# Mutations in a minibinder against a flavodoxin-like domain

The target is a flavodoxin-like domain-containing protein from Alphaproteobacteria.

Target sequence: MDSEKLLILVATMTGTALMAAEDIAEYCSENNIKTNIIEIDNIETNVLTDTKGPVLICSSTYGQGDVPDSAQEFYNKLKDLSPDLNHIRYALFGLGDMTYRDTFAYGGKKFSDLLDSLNATKIGDPFYHDASDGSLPEEVAVDWFANNIKEHI

Starting binder sequence: MSEKEKKEKKKEKAQKHAIKSYLYILEQSLKDMVRKGKSEEEALAVVEKIEADFKKAWNAENYNKYYQ

In silico complex, binder last:
């Protein structure tokens, strides 16, 4: 029972990725999917490595394609530890801005590349929201989750 | 819903998002300033920047340009 919760890890600078995570969690509660939202801010790597259920990563992009500052320590610790994550299934909702084409959504992509290098398995297709397109990322996130991710959980 | 009603709902949602972002950024920035021992002058400058960004986002159709 407890291993079936969706862990939602959030890396955000302005709260937008958190809003997306919160709206996904509300959708999940209406569909009998239990969730746990944790912002990546001074957390231990075992929050991820010990999880039994699926994982959703909601991440924004900082600067020239890096993870947000608040998540940098977690990212580096995970990379340095280099655990085997073959038990982890994860989905990714990333934020970016096509105005910065060369580094579009690289914050989320860096997380995904790291997890893949550690043998984690993707759930569905990752989604990268473009800040320049005018849509609200939290609305797009719920639609994407409902249509592409929910069936795998 | 008419196209006009859809535009008004979209704008209302963007304004609600801007409010949430403003509150999140203000709280995190003030906590960080206390933790780092920033001066009153430094804190006021940051608060003024946050307020200016909020004013720009309030009437924007694309709030993402101000809150990324």
């Amino acid at each position: 029972m407890d291993s079936e919760k969706l862990l939602i890890l959030v890396a955000t600078m302005t709260g937008t990725a958190l809003m997306a995570a919160e709206d996904i969690a509300e959708y999940c509660s209406e569909n009998n999917i239990k969730t746990n939202i944790i912002e990546i801010d001074n957390i231990e790597t075992n929050v991820l490595t010990d999880t039994k259920g699926p994982v959703l990563i909601c991440s924004s992009t900082y600067g020239q394609g890096d993870v947000p500052d608040s998540a940098q320590e977690f990212y580096n610790k995970l990379k340095d530890l280099s655990p085997d994550l073959n038990h982890i299934r994860y989905a990714l909702f990333g934020l970016g801005d096509m105005t910065y084409r060369d580094t579009f959504a690289y914050g989320g992509k860096k997380f995904s590349d790291l997890l893949d290098s550690l043998n984690a398995t993707k759930i569905g297709d990752p989604f990268y929201h473009d800040a320049s397109d005018g849509s609200l990322p939290e609305e797009v996130a719920v639609d994407w989750f409902a249509n592409n991710i929910k069936e795998h959980i | 819903m008419s196209e006009k009603e859809k535009k008004e709902k979209k704008k209302e949602k963007a304004q609600k998002h801007a409010i949430k972002s403003y509150l999140y950024i203000l709280e995190q920035s003030l906590k960080d300033m206390v933790r780092k021992g920033k001066s009153e002058e430094e804190a006021l400058a940051v608060v003024e920047k946050i307020e200016a960004d909020f004013k720009k986002a309030w009437n924007a159709e694309n709030y993402n340009k101000y809150y990324q």

All structures and binding outcomes here come from computation, not from experiment.

## 1. Candidate H17Y

Binder His17, in helix 1, hydrogen-bonds to target Thr16 and Glu138 and lies against Met19. Carrying H17Y, the binder is predicted to bind worse than the starting design, which remains the working design. No reliable pose emerges. The larger tyrosine probably cannot reproduce the imidazole's two hydrogen bonds.

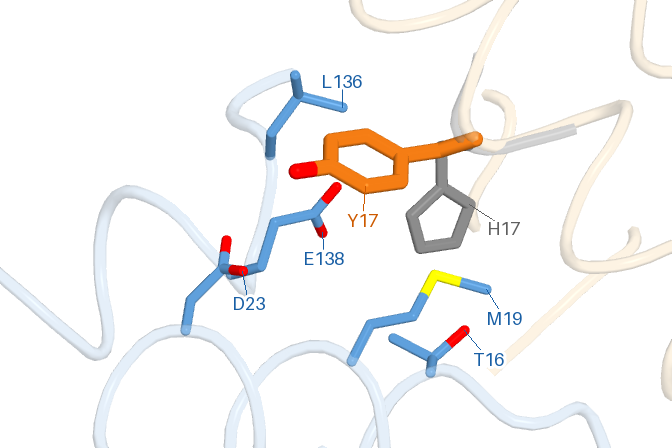
H17Y overlaid on the earlier pose near target Thr16, Met19 and Glu138, with the old side chain gray, the new one orange and target residues blue. Here and below, any dashes link polar atoms that lie close in one sampled model; the text counts only contacts that most of the models share.

## 2. Candidate K13R/K20R/I25L/Q68M

Binder Lys13 contacts target Leu136 and forms a salt bridge with Glu139. Binder Lys20 touches target Met19, while Ile25 and the Gln68 backbone meet target Thr14. These mutations leave predicted affinity about the same and are not kept. The pose changes: Arg13 pairs with target Asp23 and Glu26, and Arg20 with target Glu39. Leu25 still touches target Thr14, and Met68 has no stable contact. New salt bridges may offset the lost contacts.

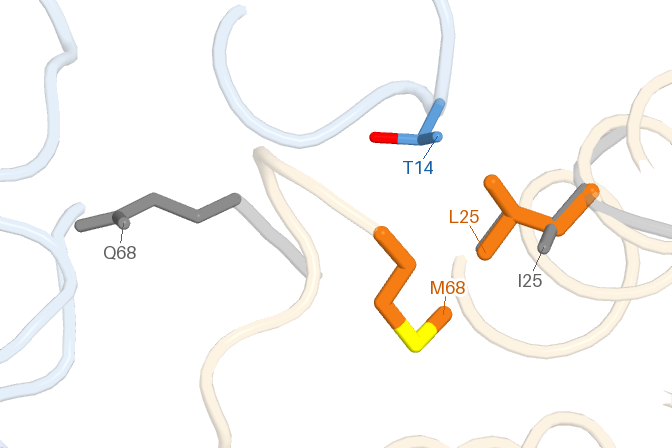
Q68M and I25L near target Thr14, with the old binder overlaid on the new pose.

## 3. Candidate K10L/A14V/Y24N/I25M

Binder Lys10 and Ala14 graze target Gly134 and Leu136, respectively. Binder Tyr24 covers target Thr12 through Gly15 and Leu18 and hydrogen-bonds to Glu39, while Ile25 rests on target Thr14. The candidate is a predicted regression from the working design, with no dependable pose. Losing the broad aromatic contact is a plausible cause, although no mutation is isolated.

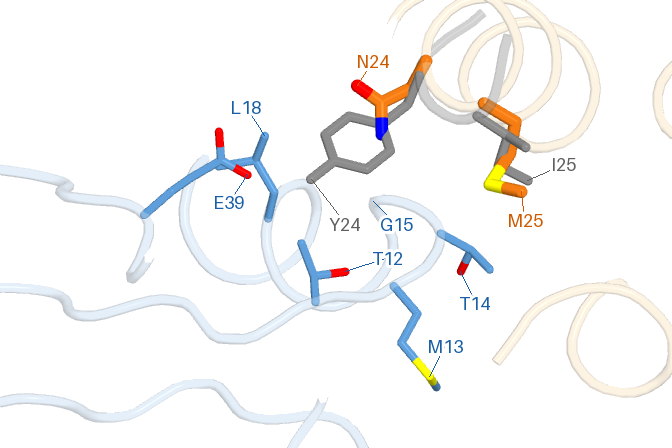
Y24N and I25M overlaid on the earlier pose near target Thr14, Leu18 and Glu39.

## 4. Candidate K13Q/Y24E/N62Y/Q68L

Binder Lys13 and Tyr24 bond to target Glu139 and Glu39, respectively. Binder loop residues Asn62 and Gln68 hydrogen-bond to target Ala131 and Thr14. Computed binding is weakened relative to the working design, and the pose is unresolved. Removing a positive charge and placing glutamate near target Glu39 may both be unsuited to this acidic surface.

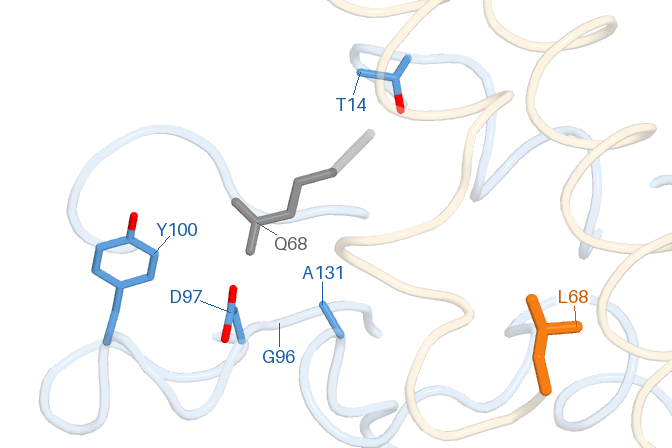
Q68L overlaid on the earlier pose near target Thr14, Asp97 and Ala131.

## 5. Candidate K20D/Y67R

Binder Lys20 lies against target Met19, and Tyr67, in helix 3, against target Thr14. With K20D/Y67R, the binder is expected to bind worse than the working design. Its placement is uncertain. Aspartate lacks lysine's long aliphatic stem, and arginine may replace the ring's packing poorly.

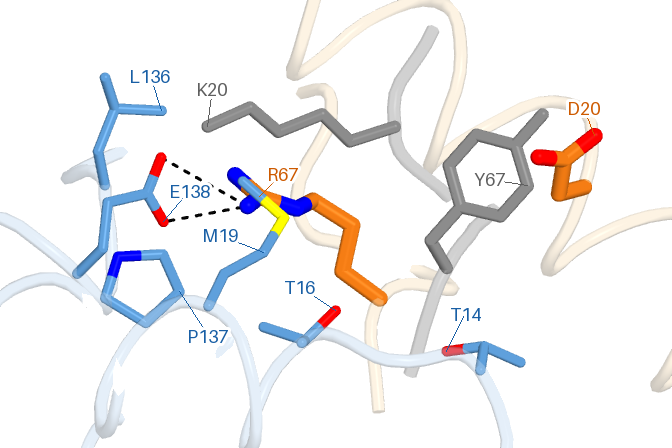
Y67R and K20D near target Thr14, Met19 and Leu136.

## 6. Candidate Y24K/Y63F

Binder Tyr24 hydrogen-bonds to target Glu39. Binder Tyr63 contacts target Leu136 and Pro137 and hydrogen-bonds to Glu138. The pair compromises predicted affinity and gives no credible pose. Both hydroxyls are lost, and lysine, despite its complementary charge, probably cannot cover the target loop as a ring does.

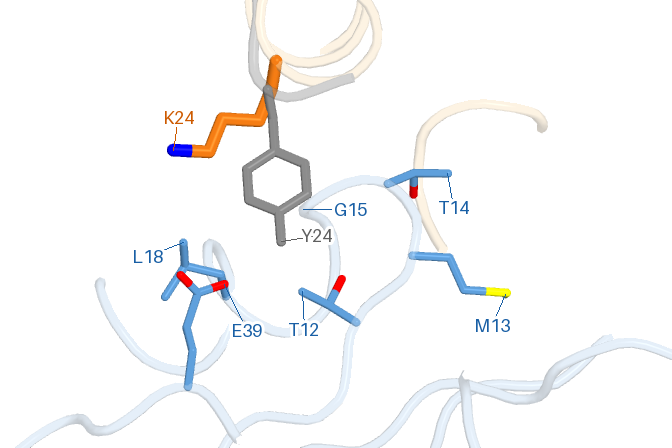
Y24K overlaid on the earlier pose near target Thr14, Leu18 and Glu39.

## 7. Candidate S21E/N62F

Binder Ser21 and Asn62 hydrogen-bond to the target backbone at Thr14 and Ala131, respectively. The model indicates a regression from the working design and settles on no pose. Neither replacement side chain normally donates a hydrogen bond, and glutamate may crowd the space that serine fills.

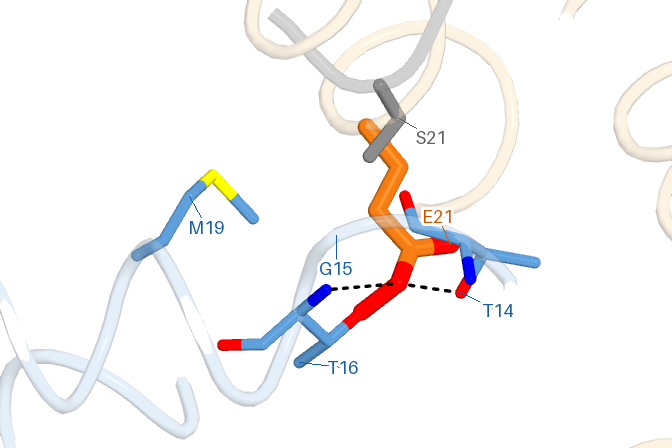
S21E near target Thr14, Gly15 and Thr16.

## 8. Candidate H17Y/E61K

Binder His17 bridges target Thr16 and Glu138, whereas the binder's Glu61, in a loop, has no lasting contact. Predicted binding is weaker than in the working design, without a reliable pose. H17Y alone behaves similarly, so the charge reversal apparently fails to compensate.

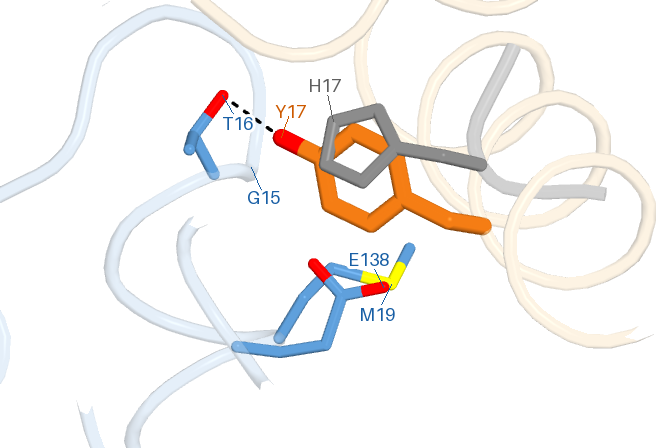
H17Y near target Thr16, Met19 and Glu138.

## 9. Candidate H17S/N62K

Binder His17 bonds to target Thr16 and Glu138, and Asn62 to the backbone of target Ala131. Carrying both mutations, the binder is predicted to bind worse than the working design. No pose is well defined. Serine is probably too short to span histidine's partners, though N62K may contribute.

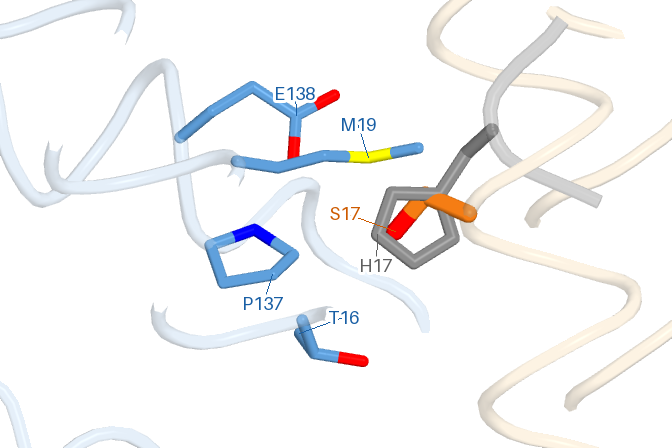
H17S near target Thr16, Met19 and Glu138.

## 10. Candidate K10L/K56E

Binder Lys10 only brushes target Gly134, and Lys56, in helix 2, has no persistent contact. The pair boosts predicted affinity and becomes the working design. Leu10 now sits against target Leu136, while Glu56 stays clear of the target. The added hydrophobic contact may explain the gain, but the two mutations are not separated.

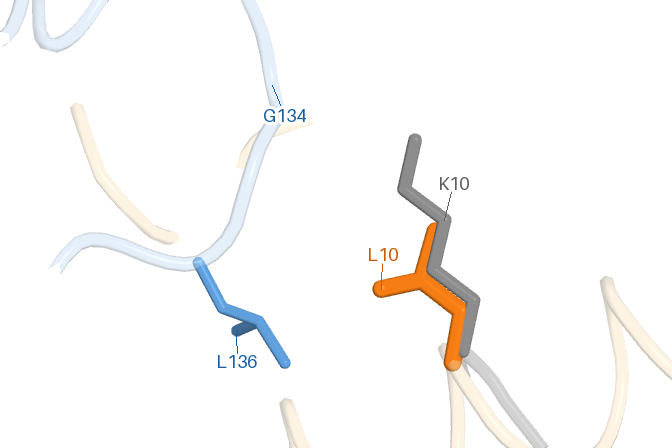
K10L near target Gly134 and Leu136.

## 11. Candidate I25K

Binder Ile25 rests on target Thr14. The candidate is a large predicted regression from the working design, with no trustworthy pose. This single mutation suggests that the threonine needs a nonpolar neighbor, consistent with leucine retaining the contact in candidate 2.

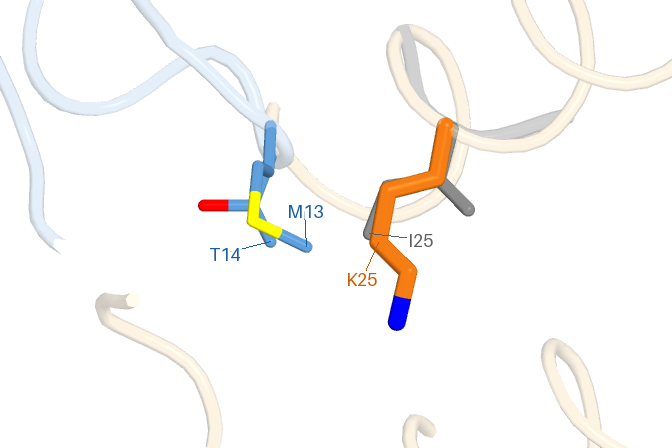
I25K near target Met13 and Thr14.

## 12. Candidate S21R/Y63L

Binder Ser21 bonds to the backbone of target Thr14, and Tyr63 touches target Leu136. Computed binding is greatly weakened relative to the working design, and the binder cannot be placed reliably. Arginine may be too large for this close backbone approach, although Y63L also removes a ring.

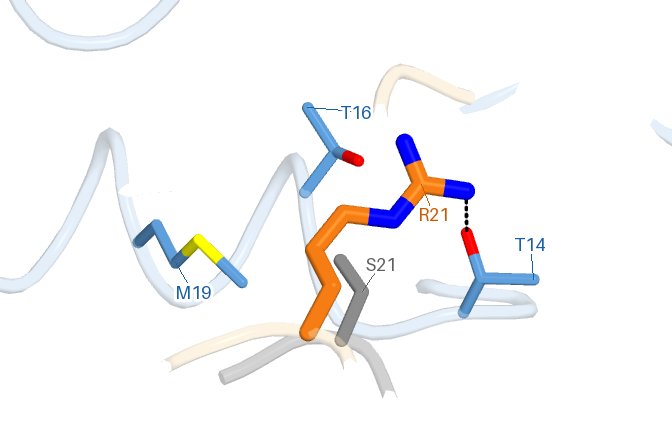
S21R near target Thr14, Thr16 and Met19.

## 13. Candidate H17K/Y67E

Binder His17 links target Thr16 and Glu138. Binder Tyr67 contacts target Thr14 and bonds through its backbone to Thr16. With H17K/Y67E, the binder is expected to bind far worse than the working design. The pose is unresolved. Flexible lysine may not reproduce histidine's geometry, and glutamate trades a packing surface for negative charge.

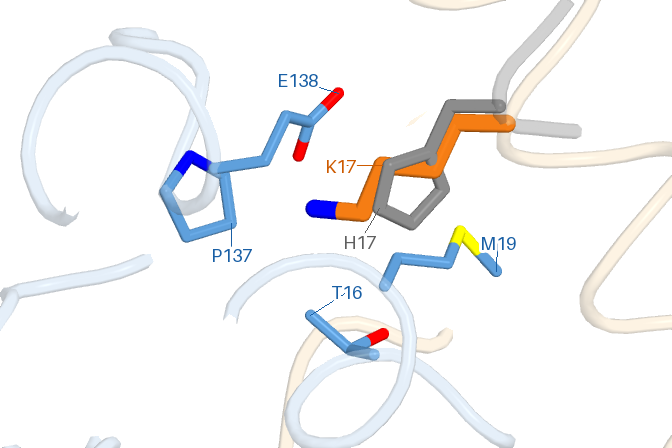
H17K near target Thr16, Met19 and Glu138.

## 14. Candidate K13R/A14Y/S21Y/Q68L

Binder Lys13 pairs with target Glu139, Ala14 grazes target Leu136, and Ser21 bonds to target Thr14. Binder Gln68 now hydrogen-bonds to target Asp97 as well as Thr14. These mutations sharply reduce predicted affinity and leave no dependable pose. Two tyrosines replacing small residues may crowd helix 1 away from the target, and leucine cannot keep the Asp97 bond.

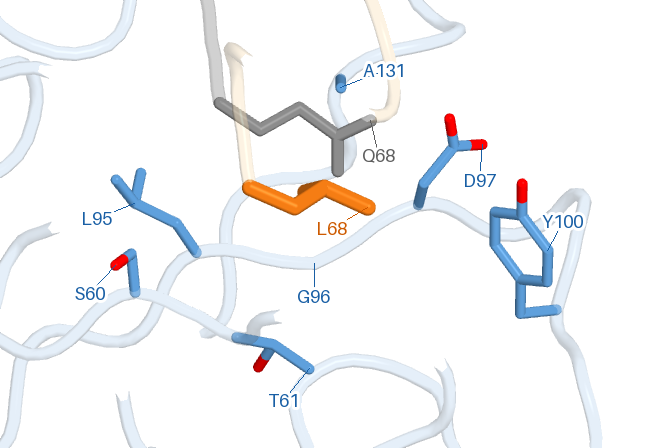
Q68L near target Gly96, Asp97 and Ala131.

## 15. Candidate N59D

Binder Asn59, in helix 2, makes no stable target contact. The candidate is a large predicted improvement and becomes the working design. Asp59 makes no stable contact either, but the interface rearranges. Binder His17 gains target Pro137, the Tyr66 backbone bonds to target Thr16, and Tyr67 reaches target Ala131. Binder Leu10 leaves target Leu136, and Asn62 loses its bonds to target Ala131 and Ser132. The effect appears indirect, perhaps a repositioning of helix 3, and the contacts do not explain its size.

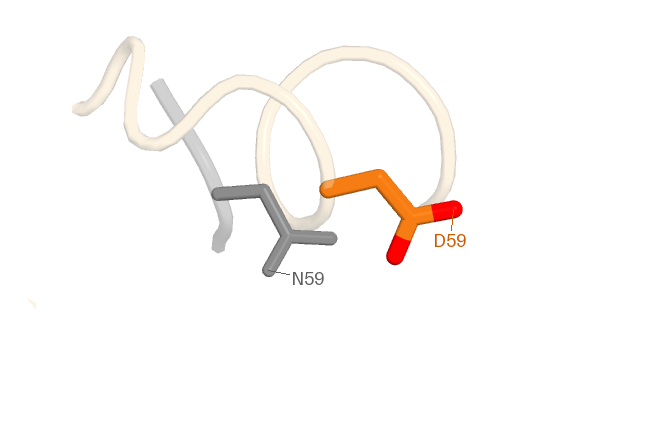
N59D, with the old binder overlaid on the new pose and no target residue close enough to draw.

## 16. Candidate A14Q/Q28K/K65Y/Y67L

Binder Ala14 and Gln28 lightly touch target Leu136 and Asp41, respectively, and Lys65 has no steady partner. Binder Tyr67 lies on target Ala131, Leu136 and Pro137. Predicted binding improves, and this becomes the working design.

Gln14 hydrogen-bonds to the backbone of target Gly134, Lys28 forms a salt bridge with target Asp41, and Tyr65 meets target Thr14. Leu67 fits against target Ala131 and Gly134. Binder Lys13 and Gln68 lose packing against target Glu139 and Gly96, respectively. Three marginal positions gain complementary partners, which probably outweighs the losses, though no single mutation can be credited.

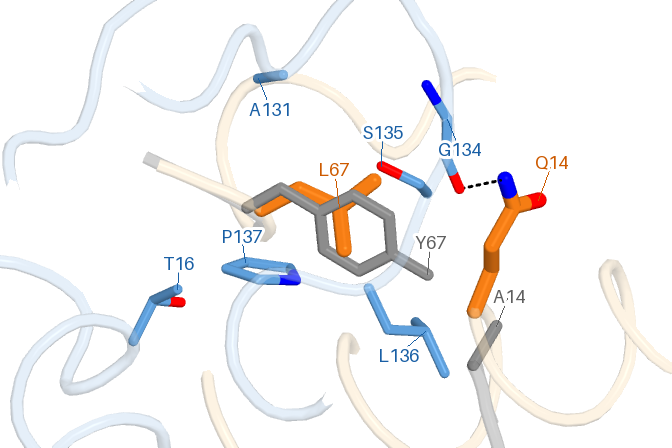
Y67L and A14Q near target Ala131, Gly134 and Leu136.

## 17. Candidate K28S/Y66F

Binder Lys28 pairs with target Asp41, and the Tyr66 backbone bonds to target Thr16. Carrying K28S/Y66F, the binder is predicted to bind worse than the working design. Ser28 has no stable contact, while the Phe66 backbone bonds to target Thr14 and Thr16. Binder Asn64 gains bonds to target Ala131 and Ser132, but His17 loses target Pro137 and Tyr65 loses target Thr14. The missing salt bridge is a likely contributor.

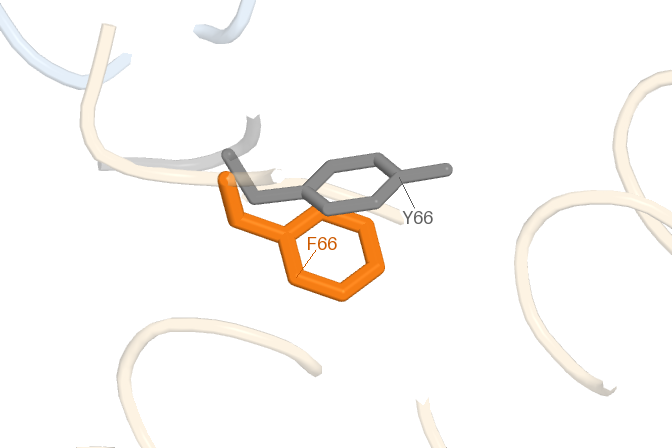
Y66F, with no target residue close enough to draw.

## 18. Candidate Y24V/L67F

Binder Tyr24 spans target Thr12, Thr14, Gly15 and Leu18 and bonds to Glu39. Binder Leu67 contacts target Ala131 and Gly134. The pair compromises predicted affinity and is not kept. Val24 retains only target Thr14 and Gly15, and Tyr65 leaves target Thr14. Phe67 adds target Leu136 and Pro137, and Leu10 regains target Leu136, but this packing apparently cannot replace the ring and hydroxyl of Tyr24.

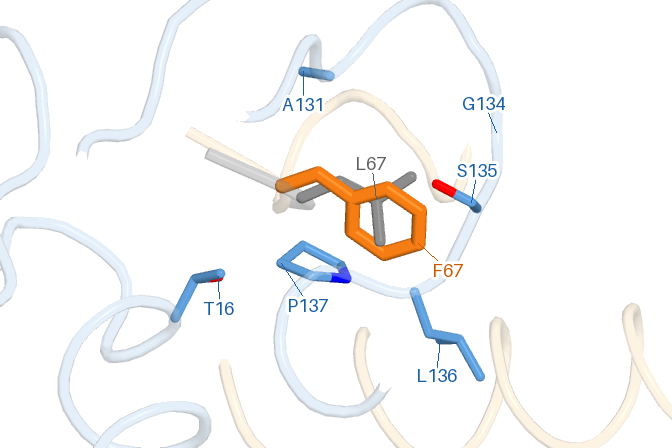
L67F near target Ala131, Gly134, Leu136 and Pro137.

## 19. Candidate H17I/S21K/Y24N/Q68F

Binder His17, Ser21 and Tyr24 hydrogen-bond to target Thr16 and Glu138, Thr14, and Glu39, respectively. Binder Gln68 only skims the target around Gly96 and Asp97. The candidate is a large predicted regression from the working design, with no credible pose. Replacing three hydrogen-bonding residues together probably unseats helix 1.

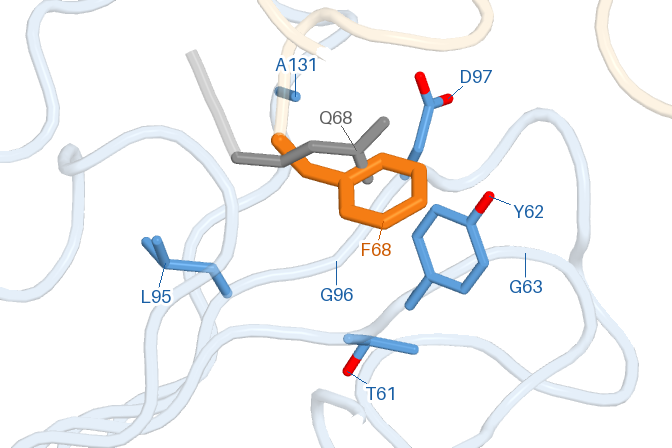
Q68F near target Gly96, Asp97 and Ala131.

## Final design and interface requirements

The best design is candidate 16, which carries K10L/A14Q/Q28K/K56E/N59D/K65Y/Y67L. Its interface is modelled with confidence, and it is predicted to bind far better than the starting design.

Final binder sequence: MSEKEKKEKLKEKQQKHAIKSYLYILEKSLKDMVRKGKSEEEALAVVEKIEADFKEAWDAENYNYYLQ

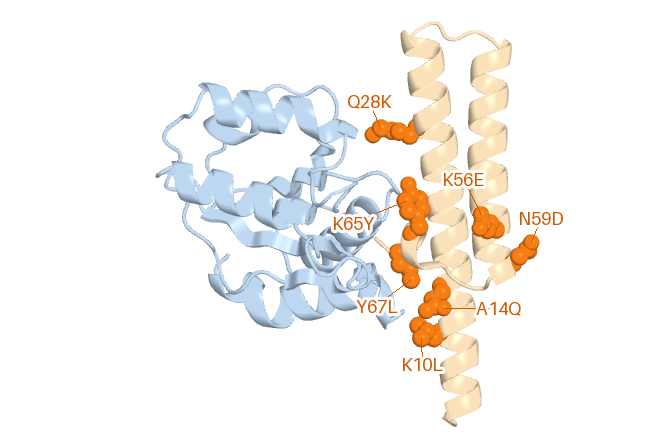
The final complex, with the target pale blue, the binder pale orange and side chains that differ from the start as orange spheres.

The predictions favor a helix 1 built on four binder residues. His17 bridges target Thr16 and Glu138, and a small Ser21 bonds to the backbone of target Thr14. Tyr24 covers the target's Thr12–Gly15 loop and reaches Glu39, while a nonpolar residue at binder position 25 rests on target Thr14. Every candidate altering position 17, 21 or 24 is predicted to bind worse, although only H17Y is tested alone.

Around this core, the models favor binder lysines at 13 and 28 opposite target Glu139 and Asp41, an aliphatic stem at 20 against target Met19, and a hydrogen-bond donor at 14 facing target Gly134. In helix 3, they favor Tyr65 on target Thr14, a backbone bond from position 66 to target Thr16, and a hydrophobic residue at 67 near target Ala131. Most of these preferences rest on combined mutations, whereas Asp59 helps on its own without contacting the target.

The predictions disfavor replacing His17 or Tyr24, enlarging Ser21, placing lysine at binder position 25 and putting charge at 67.